# A nanobody against an Arenimonas DUF4129 domain

The target is a DUF4129 domain-containing protein from Arenimonas, possibly just one domain of it.

Target sequence: MRGRPKPRDPLEAAWLAFTRRLRRAGLAKRPAEPPLSFGERLSALLPDQADPLRSLSQRYASWRYAPGQMSLDDKARLIAELRAYRPTAARARSGE

Starting nanobody, numbered sequentially along the chain: QVQLVESGGGLVQAGDSLRLSCAASGRTSSIFAVAWFRQAPGKEREFVAAITWMSGITYYADSVRGRFTISKDNAKNTVNLRMNSLKSEDTAIYYCAATESYDIDEAERPDGYDYWGQGTQVTVSS

Predicted structure:
């Protein structure tokens, strides 16, 4: 019998938690939507947050494509920034 | 290894706007976040706003939320604080600070910052 699945990479875990927080704020990622496409869609919906949302999604997409190209320090920085982002403040474009 | 120089302070009237700039030089790639703190006479330094260096995630003290905007100009390695609807309570020396620490829980504390500018005076008169 095969053992239990291995734990997710910490960066993948931070990304998934980030997407869950966005889902709770009404900004769900679609299941098949690539991270880069998600970041661009969020940037259009939240123009005042476009810079962080593009930065986070572009860097995560790069890691998924070529994980060995990201230094340990760059990885730790991205994890910290994904954890730091809070979408509740970012929803206030229309005053809904 | 990081030097910070503030500019843009001055004397303005209540209701006016003012823009502060913080120019970073040296090993700026090591910066995780930049913040503005302020210190009124006889008071401790208090947090105003912060921005993460690479991604641009912003934080604000409740007393300035909606009135102040922090931003980063990547081409110039400059962090700006646009202050709208200024009040006499905003009178203080404004300090720019930078940290290399990834500890986001310390981002609103002066102790969380490794580098400091010399400050720029903002005075708001009625």
């Amino acid at each position: 019998m095969r053992g239990r699945p291995k734990p997710r990479d910490p960066l993948e875990a931070a990304w998934l938690a980030f997407t869950r927080r966005l889902r709770r704020a009404g900004l769900a990622k679609r299941p098949a939507e690539p991270p880069l496409s998600f970041g661009e869609r969020l940037s259009a919906l939240l123009p005042d947050q476009a810079d962080p949302l593009r930065s986070l999604s572009q860097r995560y997409a790069s890691w998924r494509y070529a994980p060995g190209q990201m230094s340990l320090d760059d990885k730790a920085r991205l994890i910290a920034e994904l954890r730091a982002y809070r979408p509740t403040a970012a929803r206030a474009r229309s005053g809904e | 290894q990081v030097q910070l120089v503030e500019s843009g302070g001055g004397l303005v009237q209540a209701g006016d706007s003012l823009r502060l700039s913080c120019a970073a030089s040296g090993r700026t790639s090591s910066i995780f976040a930049v913040a503005w703190f302020r210190q009124a006479p006889g008071k401790e330094r208090e947090f105003v706003a912060a921005i993460t260096w690479m991604s641009g995630i912003t934080y604000y003290a409740d007393s300035v939320r909606g009135r102040f905007t922090i931003s980063k100009d990547n081409a110039k390695n400059t962090v700006n604080l646009r202050m709208n609807s200024l009040k006499s309570e905003d009178t203080a020396i404004y300090y720019c600070a930078a940290t290399e620490s990834y500890d986001i829980d310390e981002a609103e504390r002066p102790d969380g910052y490794d580098y400091w500018g010399q400050g720029t005076q903002v005075t708001v008169s009625s």

Every structure and outcome here is computed, with a prediction rather than an assay deciding how each design fares.

## CDR2 and the target's E81

Incorporating S55K into the starting design, our reference, is predicted to reduce affinity sharply. The binder's S55, in CDR2, packs against target P52 and hydrogen-bonds to target E81 through both backbone and side chain. With lysine, no reliable pose emerges. A positive charge might seem a natural partner for glutamate, but this spot probably needs a short hydroxyl and has little room for more.

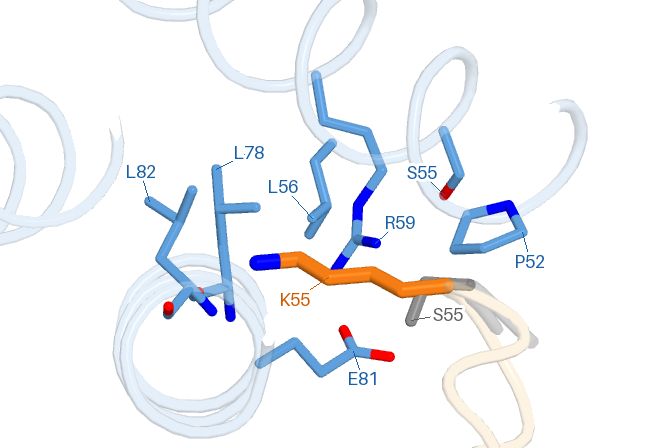
S55K laid onto the reference pose near target P52, R59 and E81, with the old side chain gray, the new one orange and target residues blue. The close-ups each come from a single predicted structure, whose polar contacts are dashed; the text counts only contacts that most of the models share.

The binder with I57F is predicted to underperform the reference by a wide margin. Its I57, also in CDR2, lies against target E81 and Y85. Phenylalanine is hydrophobic too, yet the complex can no longer be placed with confidence. A flat, rigid ring may not fit where the branched chain does.

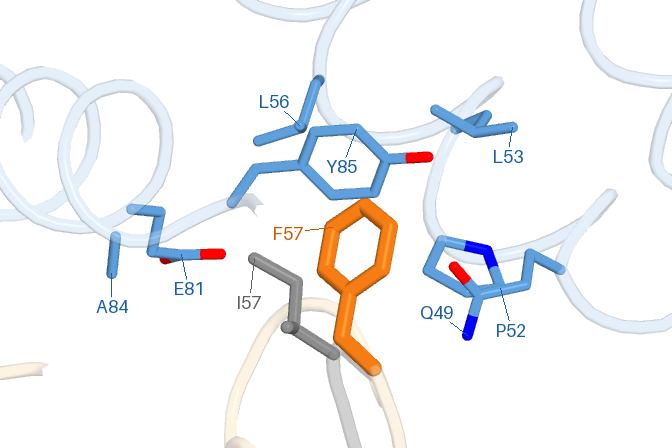
I57F with target P52, L56, E81 and Y85.

Once the I57V variant is adopted, the binder is expected to hold the target far more loosely. Valine keeps the branching and is only one carbon smaller, but no dependable pose remains. That carbon may be what lets isoleucine reach across target E81 and Y85.

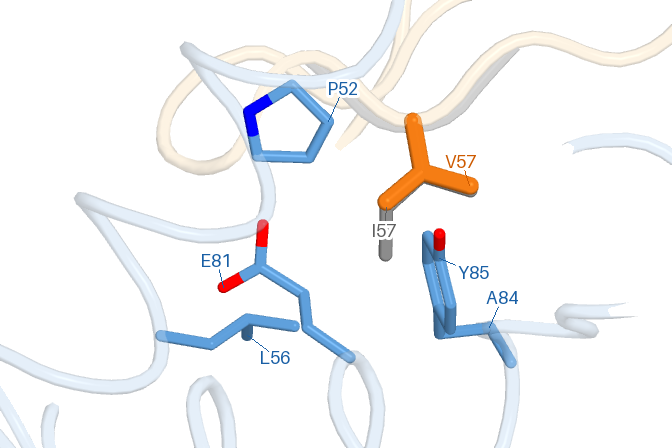
I57V laid onto the reference pose beside target E81, A84 and Y85.

Applied to the reference, I57W strongly disfavors predicted binding. The largest side chain replaces the packing on target E81 and Y85 with another uncertain pose. Since both smaller and larger hydrophobes fare badly, I read position 57 as a matter of exact shape. The isoleucine stays.

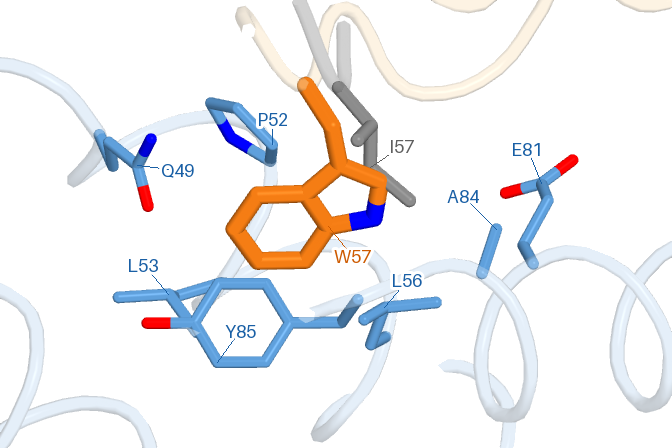
I57W with target P52, L56, E81 and Y85.

## The edges near the target's R77 and A84

Once S30A is made, the modelled interaction is preserved much as in the reference. The binder's S30, in CDR1, only grazes target R77, and alanine does the same, so the hydroxyl seems to contribute little. In CDR3, I104 picks up packing on target R83 without any clear benefit. The mutation is not carried forward.

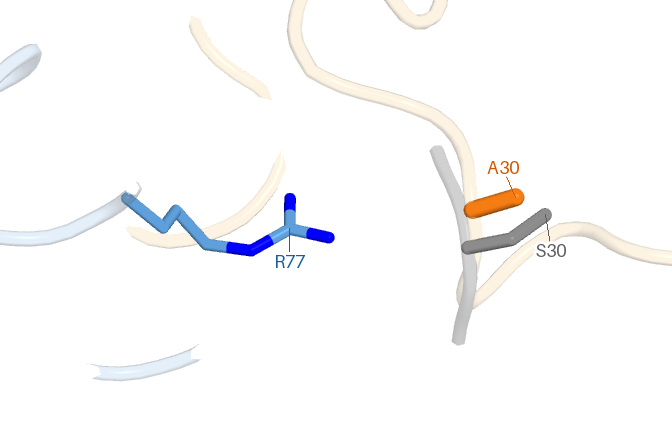
S30A beside target R77.

Incorporating Y59T is predicted to boost affinity. The binder's Y59, in CDR2, hydrogen-bonds to the backbone of target A84, whereas threonine makes no lasting contact with the target. Meanwhile the binder's I104, already on A84, gains packing on target A80 and R83.

Removing the ring may let CDR3 settle closer against that helix, which could be worth more than one hydrogen bond. The R83 contact alone is unlikely to be the reason, since S30A gains it too. The Y59T design becomes the reference.

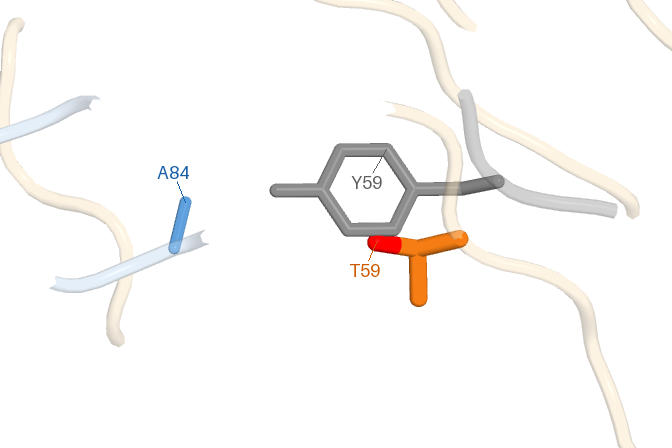
Y59T beside target A84.

The binder with S30D is expected to underperform this reference. Serine brushes target R77, and although aspartate could in principle pair with the arginine, it forms no stable target contact. Given that alanine is tolerated, the lost hydroxyl is an unlikely cause. The carboxylate may instead be costly to desolvate or may unsettle the loop. S30 stays.

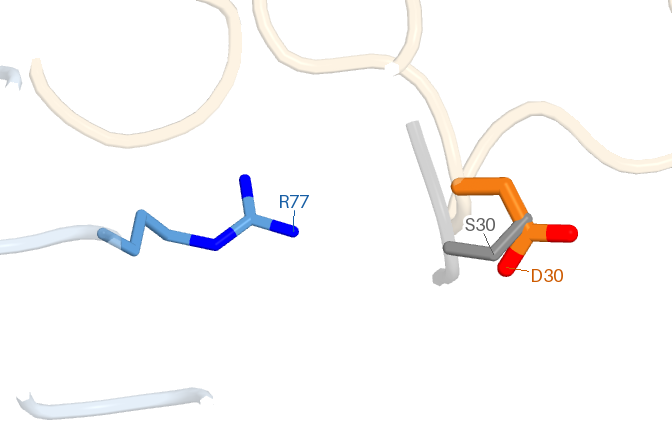
S30D beside target R77.

## The loops around the target's D73–E81 stretch

Once the M54V variant is adopted, the binder is predicted to grip the target more tightly. Its M54, in CDR2, packs against target R59 and R77, and valine keeps only R77. The binder's T52 also loses its hydrogen bond and packing with target E81.

These losses do not explain the improvement. One possibility is that a compact, branched side chain steadies the loop and gives up less freedom on binding than a flexible methionine. The reference now carries Y59T + M54V.

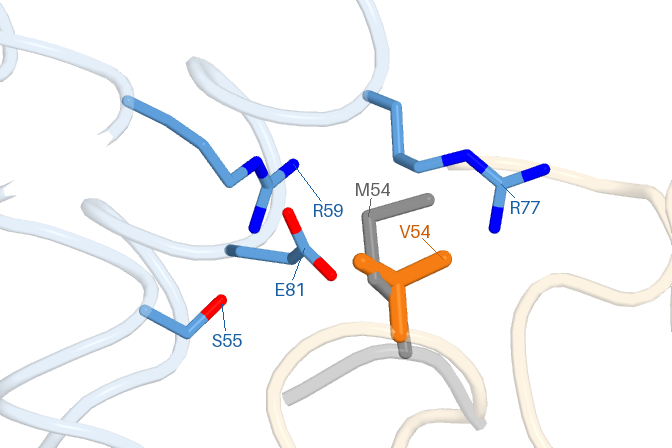
M54V with target S55, R59, R77 and E81.

Applied to the reference, Y102H disfavors binding in the prediction. The binder's Y102, in CDR3, hydrogen-bonds to target D73 and packs along D73, A76, R77 and A80. Histidine holds on to just A76 and R77, presumably because its smaller ring cannot span that length of helix. In CDR2, T52 recovers its hydrogen bond and packing with target E81, and S55 gains packing on target P52, but these do not make up the difference. Tyrosine is retained.

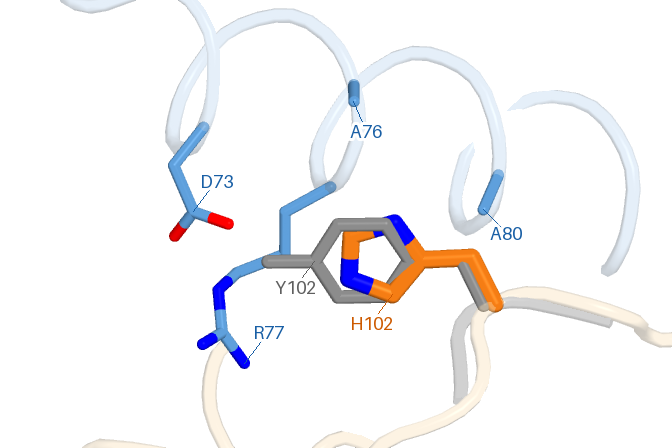
Y102H with target D73, A76, R77 and A80.

Once I31P is made, the predicted interaction is badly undermined. The binder's I31, in CDR1, hydrogen-bonds to target R77 through its backbone, while proline has no persistent target contact. The damage spreads: S29 loses its own backbone bond to R77, V54 comes off R77, and Y102 comes off target A80. The only gain is T52 packing on target E81. Proline restricts the backbone and lacks an amide hydrogen, so it probably reshapes the stretch that holds the arginine. We keep I31.

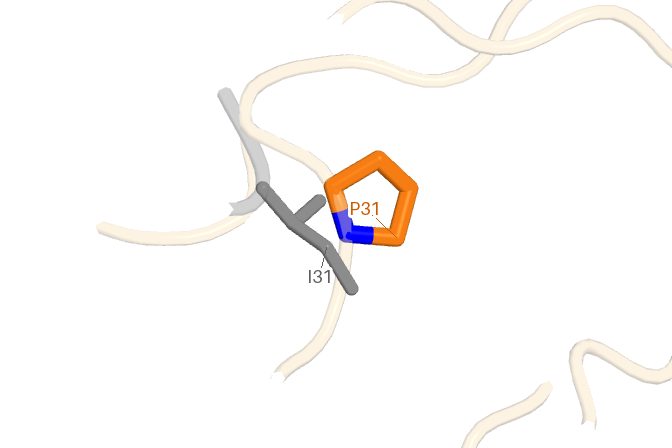
I31P, with no target residue close enough to be drawn.

Incorporating S55D is expected to reduce affinity severely. In the reference, the binder's S55 packs on target E81 and still makes both hydrogen bonds to it. With aspartate, the pose is no longer credible. A carboxylate cannot donate a hydrogen bond as the hydroxyl does, and it would repel the glutamate. Taken with S55K, this suggests a need for a small, neutral donor, so serine remains.

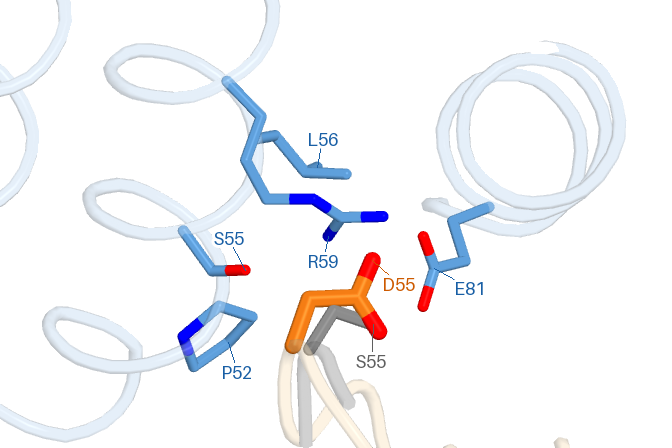
S55D laid onto the reference pose near target P52, R59 and E81.

The binder with I31L roughly matches the reference in predicted affinity. Leucine makes the same backbone hydrogen bond to target R77 as isoleucine. That fits the proline result, in that position 31 seems to matter for its main-chain geometry more than for its precise side chain. The reference is unchanged.

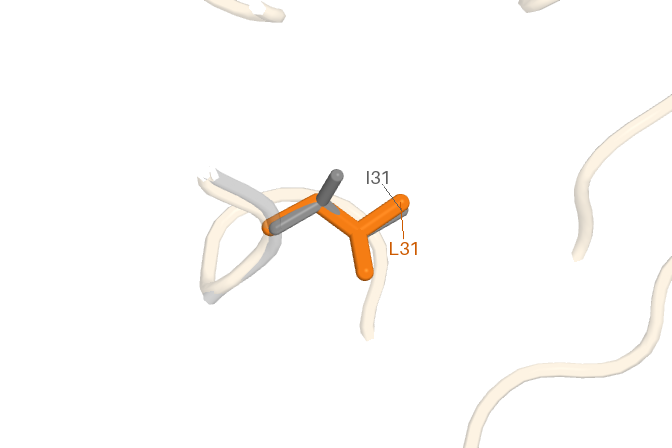
I31L, with no target residue near enough to appear.

## The CDR2 turn, from position 52 to 56

Once the V54N variant is adopted, the modelled binder holds the target much more loosely. Its V54 packs on target R77, whereas asparagine, though similar in size, yields no trustworthy pose. Methionine and valine both support the complex, so the position appears to want a nonpolar group, perhaps against the aliphatic part of the arginine. V54 stays.

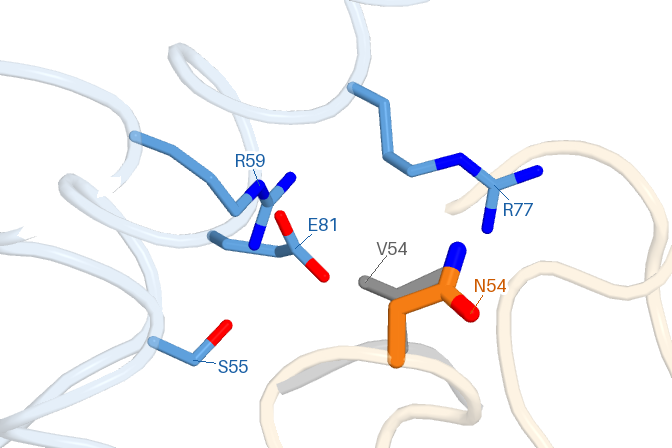
V54N laid onto the reference pose near target R59, R77 and E81.

Applied to the reference, T52S is predicted to disfavor binding heavily. The binder's T52 now makes only glancing contact with target E81, and serine keeps the hydroxyl, yet the complex loses any well-defined pose. So slight a contact cannot account for this. I suspect that the threonine methyl helps brace CDR2 from within. Threonine is kept.

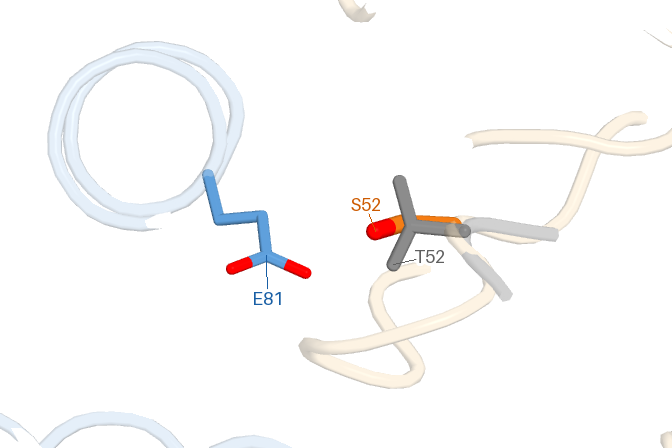
T52S laid onto the reference pose beside target E81.

Once G56L is made, the computed interaction is strengthened. The binder's G56 has no side chain and merely skims target P52. Leucine reaches out to pack on target D51, with no contact lost elsewhere. A hydrophobe is not an obvious partner for aspartate, but it may cover the residue's nonpolar atoms while leaving the carboxylate in water. The reference becomes Y59T + M54V + G56L.

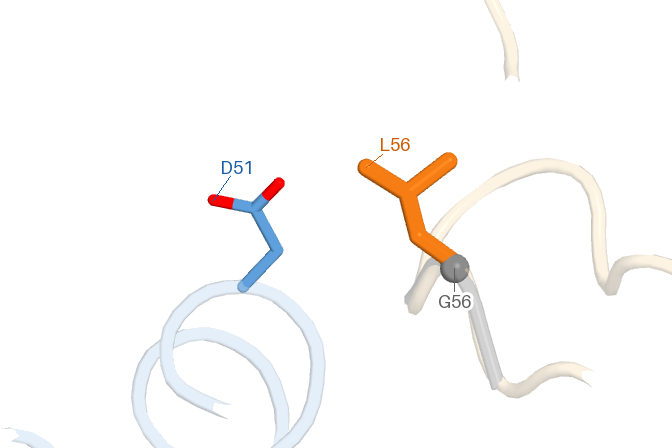
G56L beside target D51.

Incorporating S55D into this new reference is predicted to cut affinity drastically. The binder's S55 again packs on target E81 and bonds to it through backbone and side chain, and aspartate again leaves the pose unresolved. The neighboring leucine evidently cannot offset the likely repulsion between two acids. Serine stays.

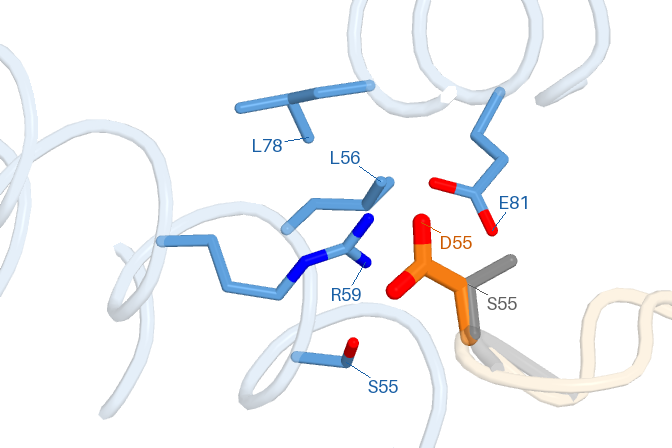
S55D laid onto the G56L reference pose near target L56, R59 and E81.

## What this target wants from a binder

The best design overall is Y59T + M54V + G56L. It is predicted to bind far better than the starting nanobody, and its interface is modelled with confidence.

Final sequence: QVQLVESGGGLVQAGDSLRLSCAASGRTSSIFAVAWFRQAPGKEREFVAAITWVSLITTYADSVRGRFTISKDNAKNTVNLRMNSLKSEDTAIYYCAATESYDIDEAERPDGYDYWGQGTQVTVSS

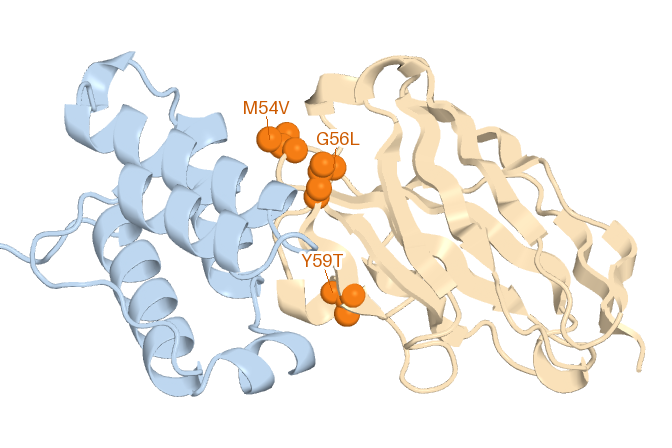
The whole final complex, with the target pale blue, the binder pale orange and the side chains that differ from the start as orange spheres.

The predictions favor a binder built around the target's R77 and E81. R77 takes backbone hydrogen bonds from the binder's S29 and I31, so CDR1 should keep its shape. Isoleucine or leucine serves at 31, and serine or alanine at 30. E81 is best met by serine at binder position 55, with isoleucine at 57 packing on E81 and target Y85. The binder's F32, never varied here, lies across target R77, A80 and E81.

In CDR3, the predictions favor tyrosine at 102, long enough to bond to target D73 while covering A76, R77 and A80. I104, also unvaried, covers target A80, R83 and A84, and does so more fully with threonine than with tyrosine at binder position 59. In CDR2, they favor a compact hydrophobe at 54, leucine at 56 to reach target D51, and threonine at 52 despite its slight contact.

The changes to avoid, by these predictions, are either charge at binder position 55, an aromatic or shorter residue at 57, asparagine at 54, serine at 52, proline at 31, aspartate at 30 and histidine at 102. Although this target surface is rich in charged residues, neither attempt to offer it an opposite charge helps. The modelled gains all come from uncharged side chains that appear to improve the fit.